The target was a type II toxin-antitoxin RelE/ParE family toxin from Mucilaginibacter: MSFEFRTIPNFDRELKKLAKKYPSIKQDVSELAKSLIENPFQGESLSKNCFKVRMKITSKMAGKSGGSRVITCVKVLKERITLVSIYDKSDMENISDNFLDQVLADNGLIYTSL

The starting binder was a 119-residue nanobody, numbered sequentially rather than by an antibody scheme: QVQLQESGGGLVQAGGSLRLSCAASGTGGSIDEVGWYRQAPGKQREWVAGILPGDIPIYADFVKGRFTISRDNAKNTVFLQMNSLKPEDTAVYYCNRGISLNGSGSGPWGKGTQVTVSS

Predicted starting complex, target first:
């Protein structure tokens, strides 16, 4: 079973910002994407079928704790992996539920469970 | 339905280069996600490289920087630039919609394009 992979405009904007700061970030995301295709359900489960997946920023200085967080939305029915947000842990500790809900709604990714 | 056609294969000496093309046609016109695969005689098909939405490239470990995947949306074409070719790169190369690291793909397979690398 293979999963289709997607990004949304919010993720693309955030990645562009991080790329100015961290030259390795595109390679780091490439490695994460490869890992997610192999195992879509990794990371910390959040609401709305999203996962918070930790990704190391290779060009970030040694001794800094944490790394970037990538929020994925996996839809089992369509076998899709959507990269929703990426942020540096040093810039933001946690993505807010309100922000996540808004980004998902803006992209038609809201899924109601029973 | 989107149809994919491979081209650009040929005979080349070790150390040489080839550029493969994966042209999309049919309804829809554009391709969001494409994988390149290869199959040598007697072996299972294996994934080589992929290009994801957002132009994020991914590569199998054996590529080791020798191949580059790219996309030309104006021509609905995905390219695989293969440099520093080795005899072990000899195979029929296929493109397919979707990325499957185990080589299974997600759509019908074309005829592929033969790449032969001589020593």
């Amino acid at each position: 079973m293979s999963f289709e992979f997607r990004t949304i405009p919010n993720f693309d904007r955030e990645l562009k910002k991080l790329a100015k700061k961290y030259p390795s970030i595109k390679q780091d995301v490439s490695e994460l994407a490869k890992s997610l295709i192999e195992n879509p359900f990794q990371g910390e489960s959040l609401s709305k079928n999203c996962f918070k997946v930790r990704m190391k920023i290779t060009s970030k200085m040694a001794g800094k704790s944490g790394g970037s967080r990538v929020i994925t939305c996996v839809k089992v029915l369509k076998e899709r992996i959507t990269l929703v947000s990426i942020y540096d842990k040093s810039d933001m500790e946690n993505i807010s539920d309100n922000f996540l809900d808004q980004v998902l709604a803006d992209n038609g990714l809201i899924y109601t469970s029973l | 339905q989107v149809q994919l056609q491979e081209s650009g294969g040929g005979l080349v000496q070790a150390g040489g280069s080839l550029r493969l093309s994966c042209a999309a046609s049919g309804t829809g016109g554009s391709i969001d996600e494409v994988g390149w695969y290869r199959q040598a005689p007697g072996k299972q098909r294996e994934w080589v490289a992929g290009i994801l939405p957002g132009d994020i490239p991914i590569y199998a470990d054996f590529v080791k920087g020798r191949f580059t995947i790219s996309r030309d949306n104006a021509k609905n074409t995905v390219f695989l630039q293969m440099n520093s070719l080795k005899p072990e790169d000899t195979a029929v190369y296929y493109c397919n919609r979707g990325i499957s690291l185990n080589g299974s793909g997600s759509g019908p397979w074309g005829k592929g394009t033969q790449v032969t690398v001589s020593s």

The site combined the target's N-terminal segment, including strand residues E4 to T7, with a helical face running from K26 to E38. Every binding effect and structure described here was computed, not measured. Each step modified the best design so far, termed the template.

The first step introduced I56V in CDR2, where isoleucine rested against target V29 and S30. The substitution seemed to diminish predicted affinity. No reliable pose emerged, although the missing methyl group may have loosened packing against the helix.

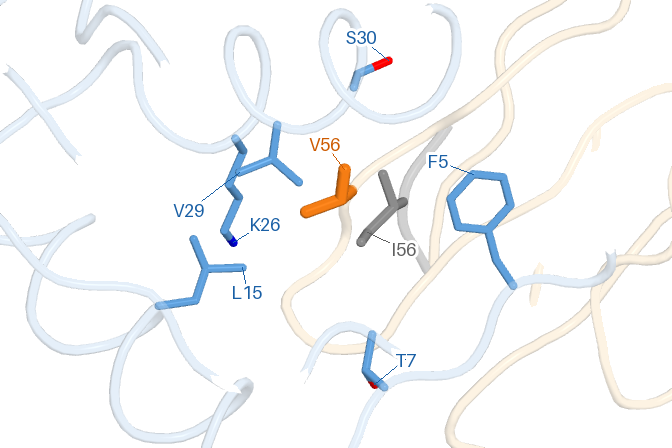
I56V near target V29 and S30, with the old side chain gray, the new one orange and target residues blue. In every panel, a dashed line is a polar contact in that particular model; the text follows the consensus of the predictions, so the two can differ.

I56V was then paired with S104N, at a CDR3 position lacking steady target contact. With both included, the binder was expected to underperform the template. Its placement was again uncertain, and S104N evidently offered no rescue.

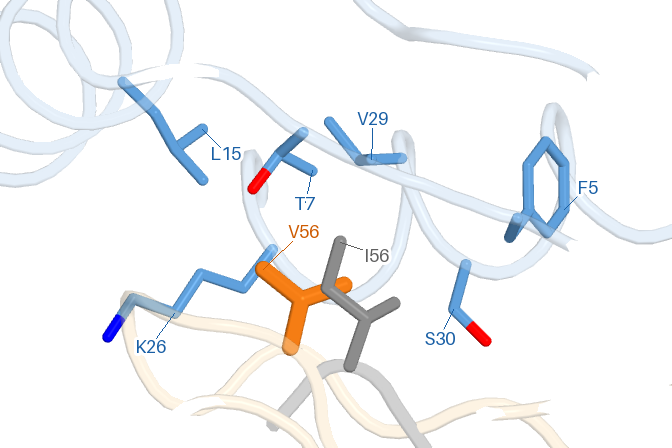
I56V beside target L15, K26, V29 and S30.

Next came S100N and S106R in CDR3, where S100 had no consistent partner and S106 grazed target S2. Predicted engagement improved, and this design became the template. R106 lay against target E4 and formed a salt bridge with it, N100 brushed S2 through E4, and binder I99 lost its packing on target I37. Charge pairing probably helped, though neither substitution was tested alone.

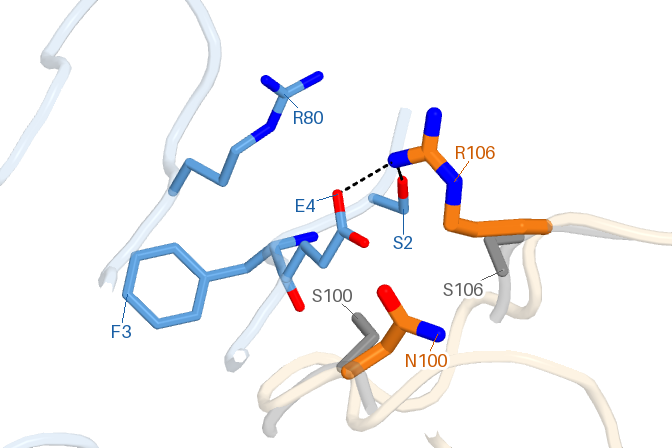
S100N and S106R, with the designs superimposed, near target S2, F3, E4 and R80.

L101W enlarged a CDR3 leucine resting on target I37, while R106S removed the arginine paired with E4. The modelled interface was plausibly far less stable. No dependable pose was found; crowding by the indole and loss of the salt bridge could both have contributed.

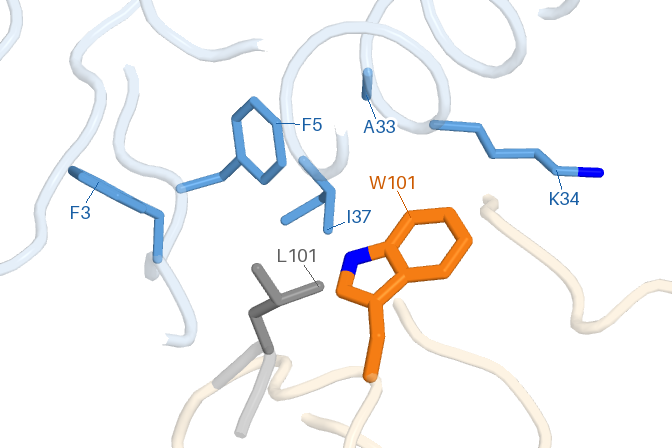
L101W near target F5, A33, K34 and I37.

E33R reversed the charge of a CDR1 glutamate that lay against target R6 and near the similarly charged E4. It appeared to reduce predicted affinity sharply. The binder could not be placed reliably, but repulsion from R6 may have outweighed any attraction to E4.

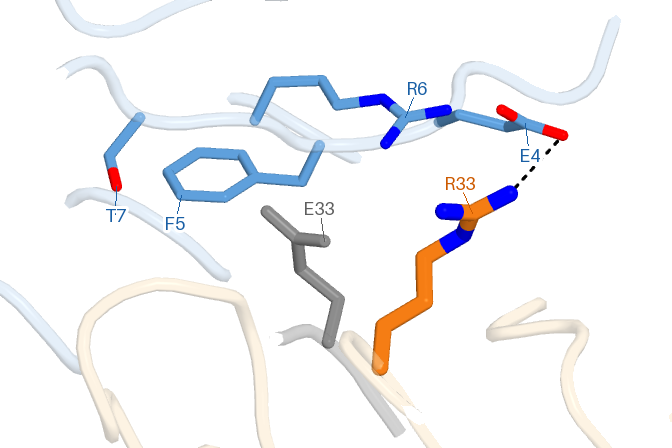
E33R beside target E4 through T7.

L101F was combined with R106S, again altering the residues on target I37 and E4. Carrying this pair, the binder was predicted to fall behind the template. F101 contacted target A33, K34 and I37, whereas S106 had no stable partner, so the lost salt bridge was a possible cause. With S106 common to both variants, phenylalanine appeared better tolerated than tryptophan.

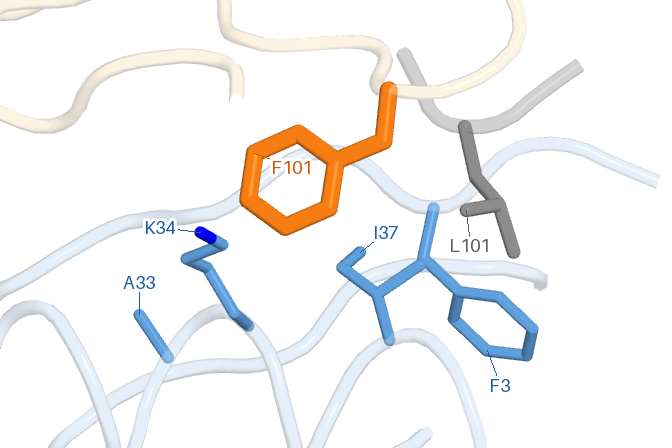
L101F beside target F3, A33, K34 and I37.

P53G removed a CDR2 proline that only skimmed target T7 and D12. Computed engagement was comparable to that of the template, which was retained. Glycine kept the same faint contacts, suggesting that the ring contributed little. Elsewhere, binder R106 approached the like charge of target R6.

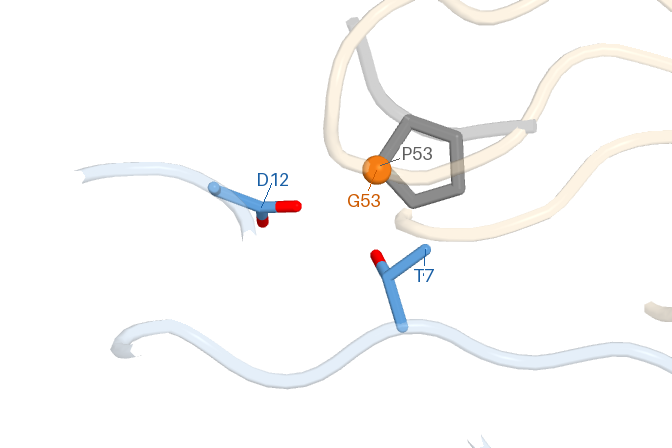
P53G near target T7 and D12.

The following step joined Y59H in CDR2 with I99V in CDR3. Y59 grazed target K34, while I99 packed against F5 and shared a backbone hydrogen bond with it. The modelled interface was plausibly more stable, and both substitutions were kept. H59 made a backbone hydrogen bond to K34, and V99 retained the bond to F5 without the packing. Binder L101 now reached target F5, and N102 reached I37. The smaller valine may have let the loop settle, but its contribution could not be separated from that of histidine.

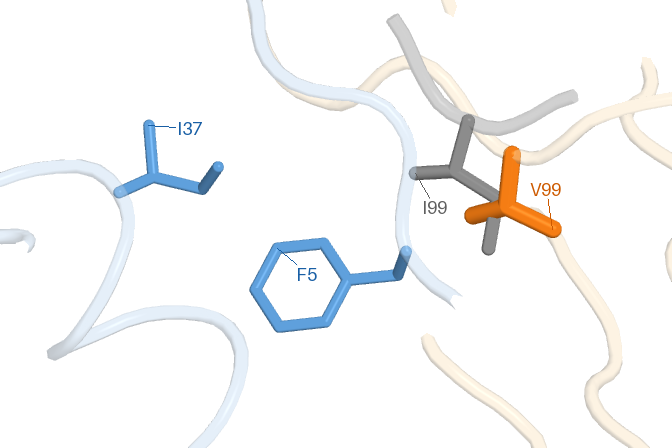
I99V near target F5 and I37.

N102D placed a charge on the CDR3 residue now lying against target I37. It seemed to weaken predicted affinity. The pose shifted, leaving D102 in marginal contact with target S2, and binder L52, G54 and I56 lost their respective contacts with T7, K26 and L15. A carboxylate was perhaps poorly suited beside hydrophobic I37 and acidic E38.

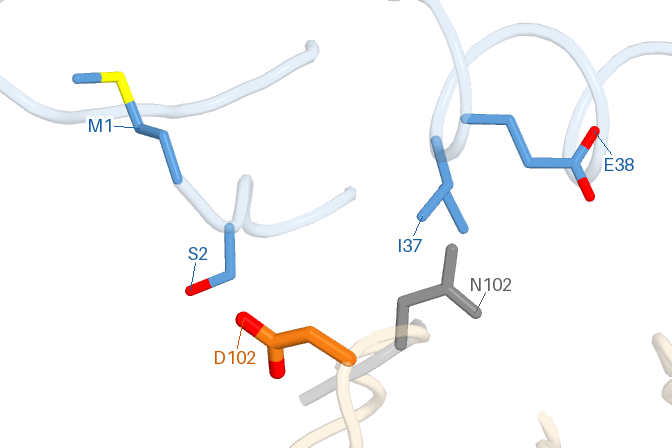
N102D with target S2, I37 and E38.

E33L and N100Y replaced lightly engaged residues, the former skimming target F5 through T7 and the latter F3 and E4. With these present, the binder was expected to trail the template. Y100 packed against E4, while L33 only grazed F5 and R6. These contacts did not explain the decline.

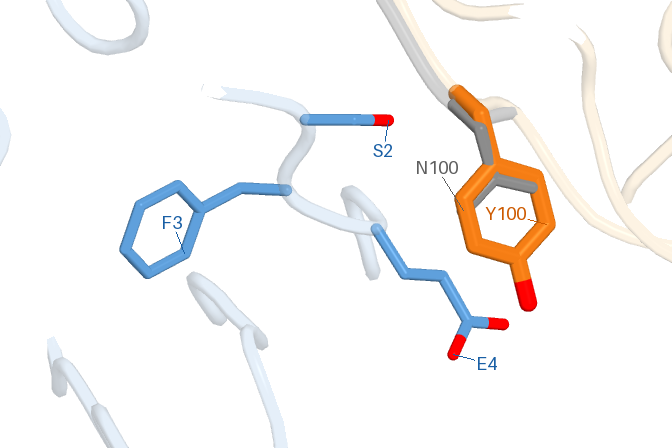
N100Y beside target S2, F3 and E4.

L101M exchanged the leucine lying against target F5, K34 and I37. Predicted engagement was about the same, and the template stood. Methionine contacted F5, A33 and I37, suggesting that a flexible hydrophobic chain of similar size could serve the same patch.

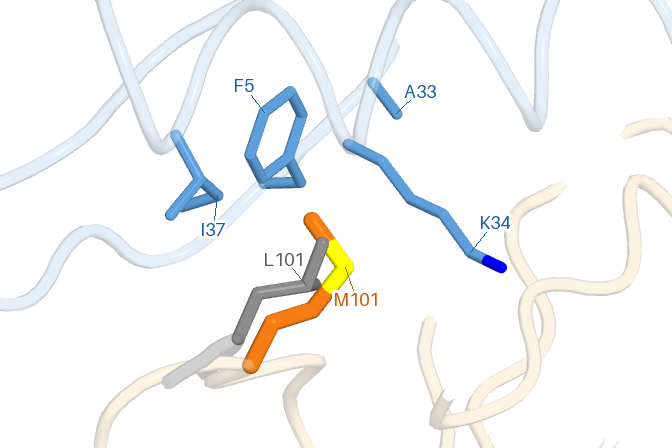
L101M among target F5, A33, K34 and I37.

V99E and G103S altered the valine hydrogen-bonded to the backbone of target F5 and a CDR3 glycine grazing S2. The computed interface was plausibly much less stable, and no trustworthy pose resulted. A charge beside the aromatic F5, or reduced loop flexibility without glycine, might have been responsible.

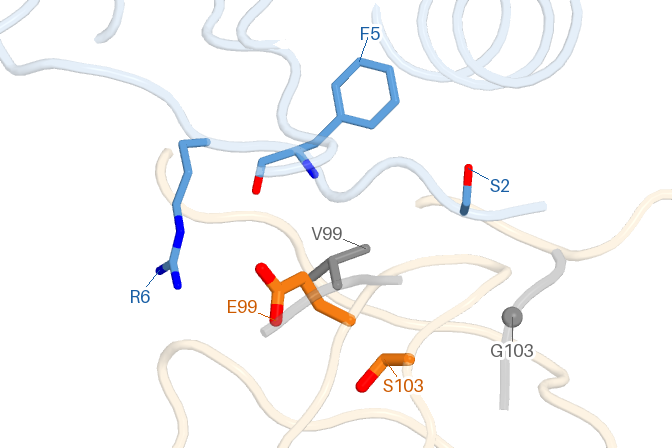
V99E and G103S near target S2, F5 and R6.

L101I and G103F revisited the leucine on target F5, K34 and I37 and the glycine near S2. Together they appeared to diminish predicted affinity greatly. The pose was unresolved, leaving both branching near the backbone at 101 and bulk at 103 as possible causes.

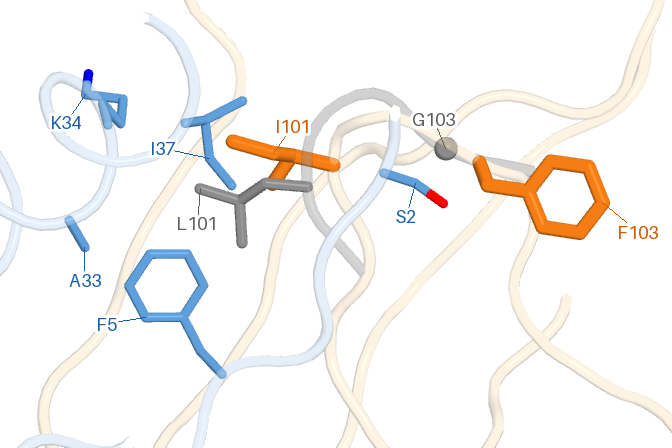
L101I and G103F, with the designs superimposed, near target S2, F5, K34 and I37.

L52T shortened a CDR2 residue packed against target F5 and T7. With it included, the binder was predicted to outbind the template, which it replaced. Threonine kept both contacts as the pose shifted. Binder I58 left target S30 and gained F5 and A33, and N100 hydrogen-bonded to the backbone of F3. Binder H59 lost its bond to target K34, but framework K64 also moved away from that like charge. The smaller side chain may have allowed a better overall fit.

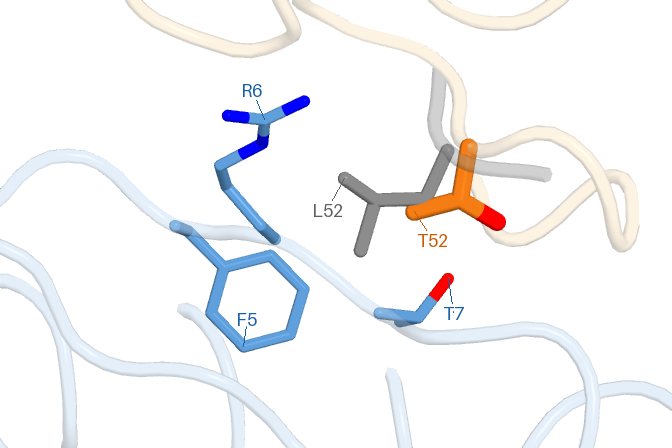
L52T beside target F5, R6 and T7.

G54H and I58S changed a CDR2 glycine whose backbone bonded to target K26 and the isoleucine against F5, A33 and K34. Predicted engagement fell far below that of the template. No convincing pose remained; serine probably sacrificed hydrophobic packing, and histidine may have strained the turn.

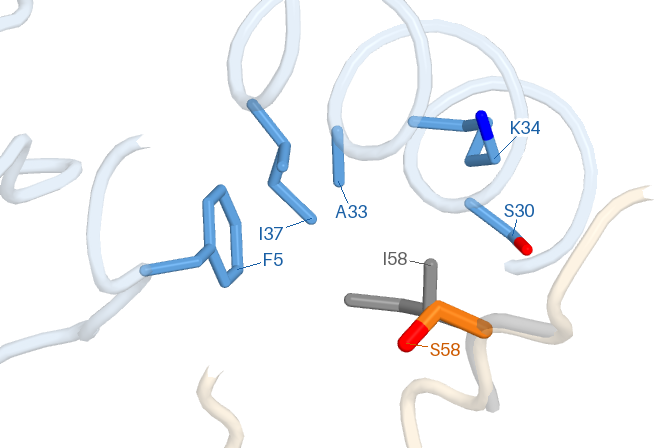
I58S, with the designs superimposed, near target F5, A33 and K34.

N100Y and R106F replaced two partners of target E4: the asparagine, which also bonded to the backbone of F3 and F5, and the salt-bridging arginine. The modelled interface was plausibly less stable. In a shifted pose, Y100 lay against E4 without those hydrogen bonds, and F106 found no lasting contact. Binder V99 and L101 gained backbone bonds to target F5 and F3, and I58 regained S30, but N102 released E4. The lost polar interactions probably outweighed these gains.

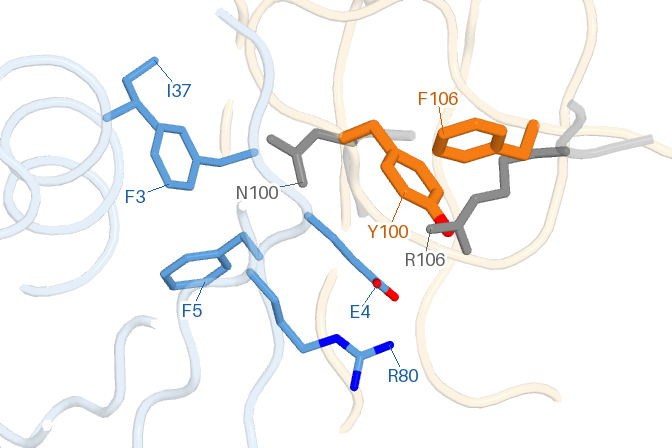
N100Y and R106F near target F3, E4, F5 and R80.

The best design, predicted to bind far better than the start, carried L52T, Y59H, I99V, S100N and S106R: QVQLQESGGGLVQAGGSLRLSCAASGTGGSIDEVGWYRQAPGKQREWVAGITPGDIPIHADFVKGRFTISRDNAKNTVFLQMNSLKPEDTAVYYCNRGVNLNGSGRGPWGKGTQVTVSS

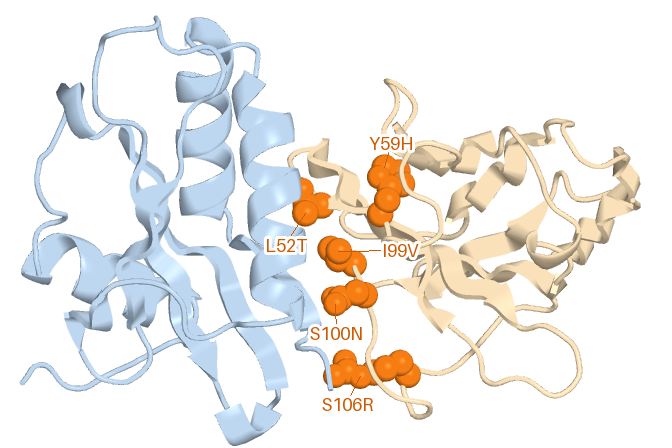
The whole final complex, with the target pale blue, the binder pale orange and substituted side chains as orange spheres.

Overall, the predictions favored a binder that met the target's helical face with hydrophobic side chains and its N-terminal segment with polar ones. In CDR2, I56 covered target L15, K26, V29 and S30, I58 covered F5, A33 and K34, and a compact threonine at 52 was preferred to leucine against F5 and T7. Backbone bonds from binder G54 and P57, and a salt bridge from framework D61 to target K34, supported this packing. In CDR3, the neutral amides N100 and N102 bonded to the target backbone, while cationic R106 paired with target E4. Leucine or methionine suited binder position 101.

The predictions disfavored shortening binder I56, placing arginine at 33 or making 102 acidic. More tentatively, since these changes came only in pairs, they argued against removing R106, introducing aromatics at 100 or 101, placing serine at 58 or glutamate at 99, and replacing the glycines at 54 and 103.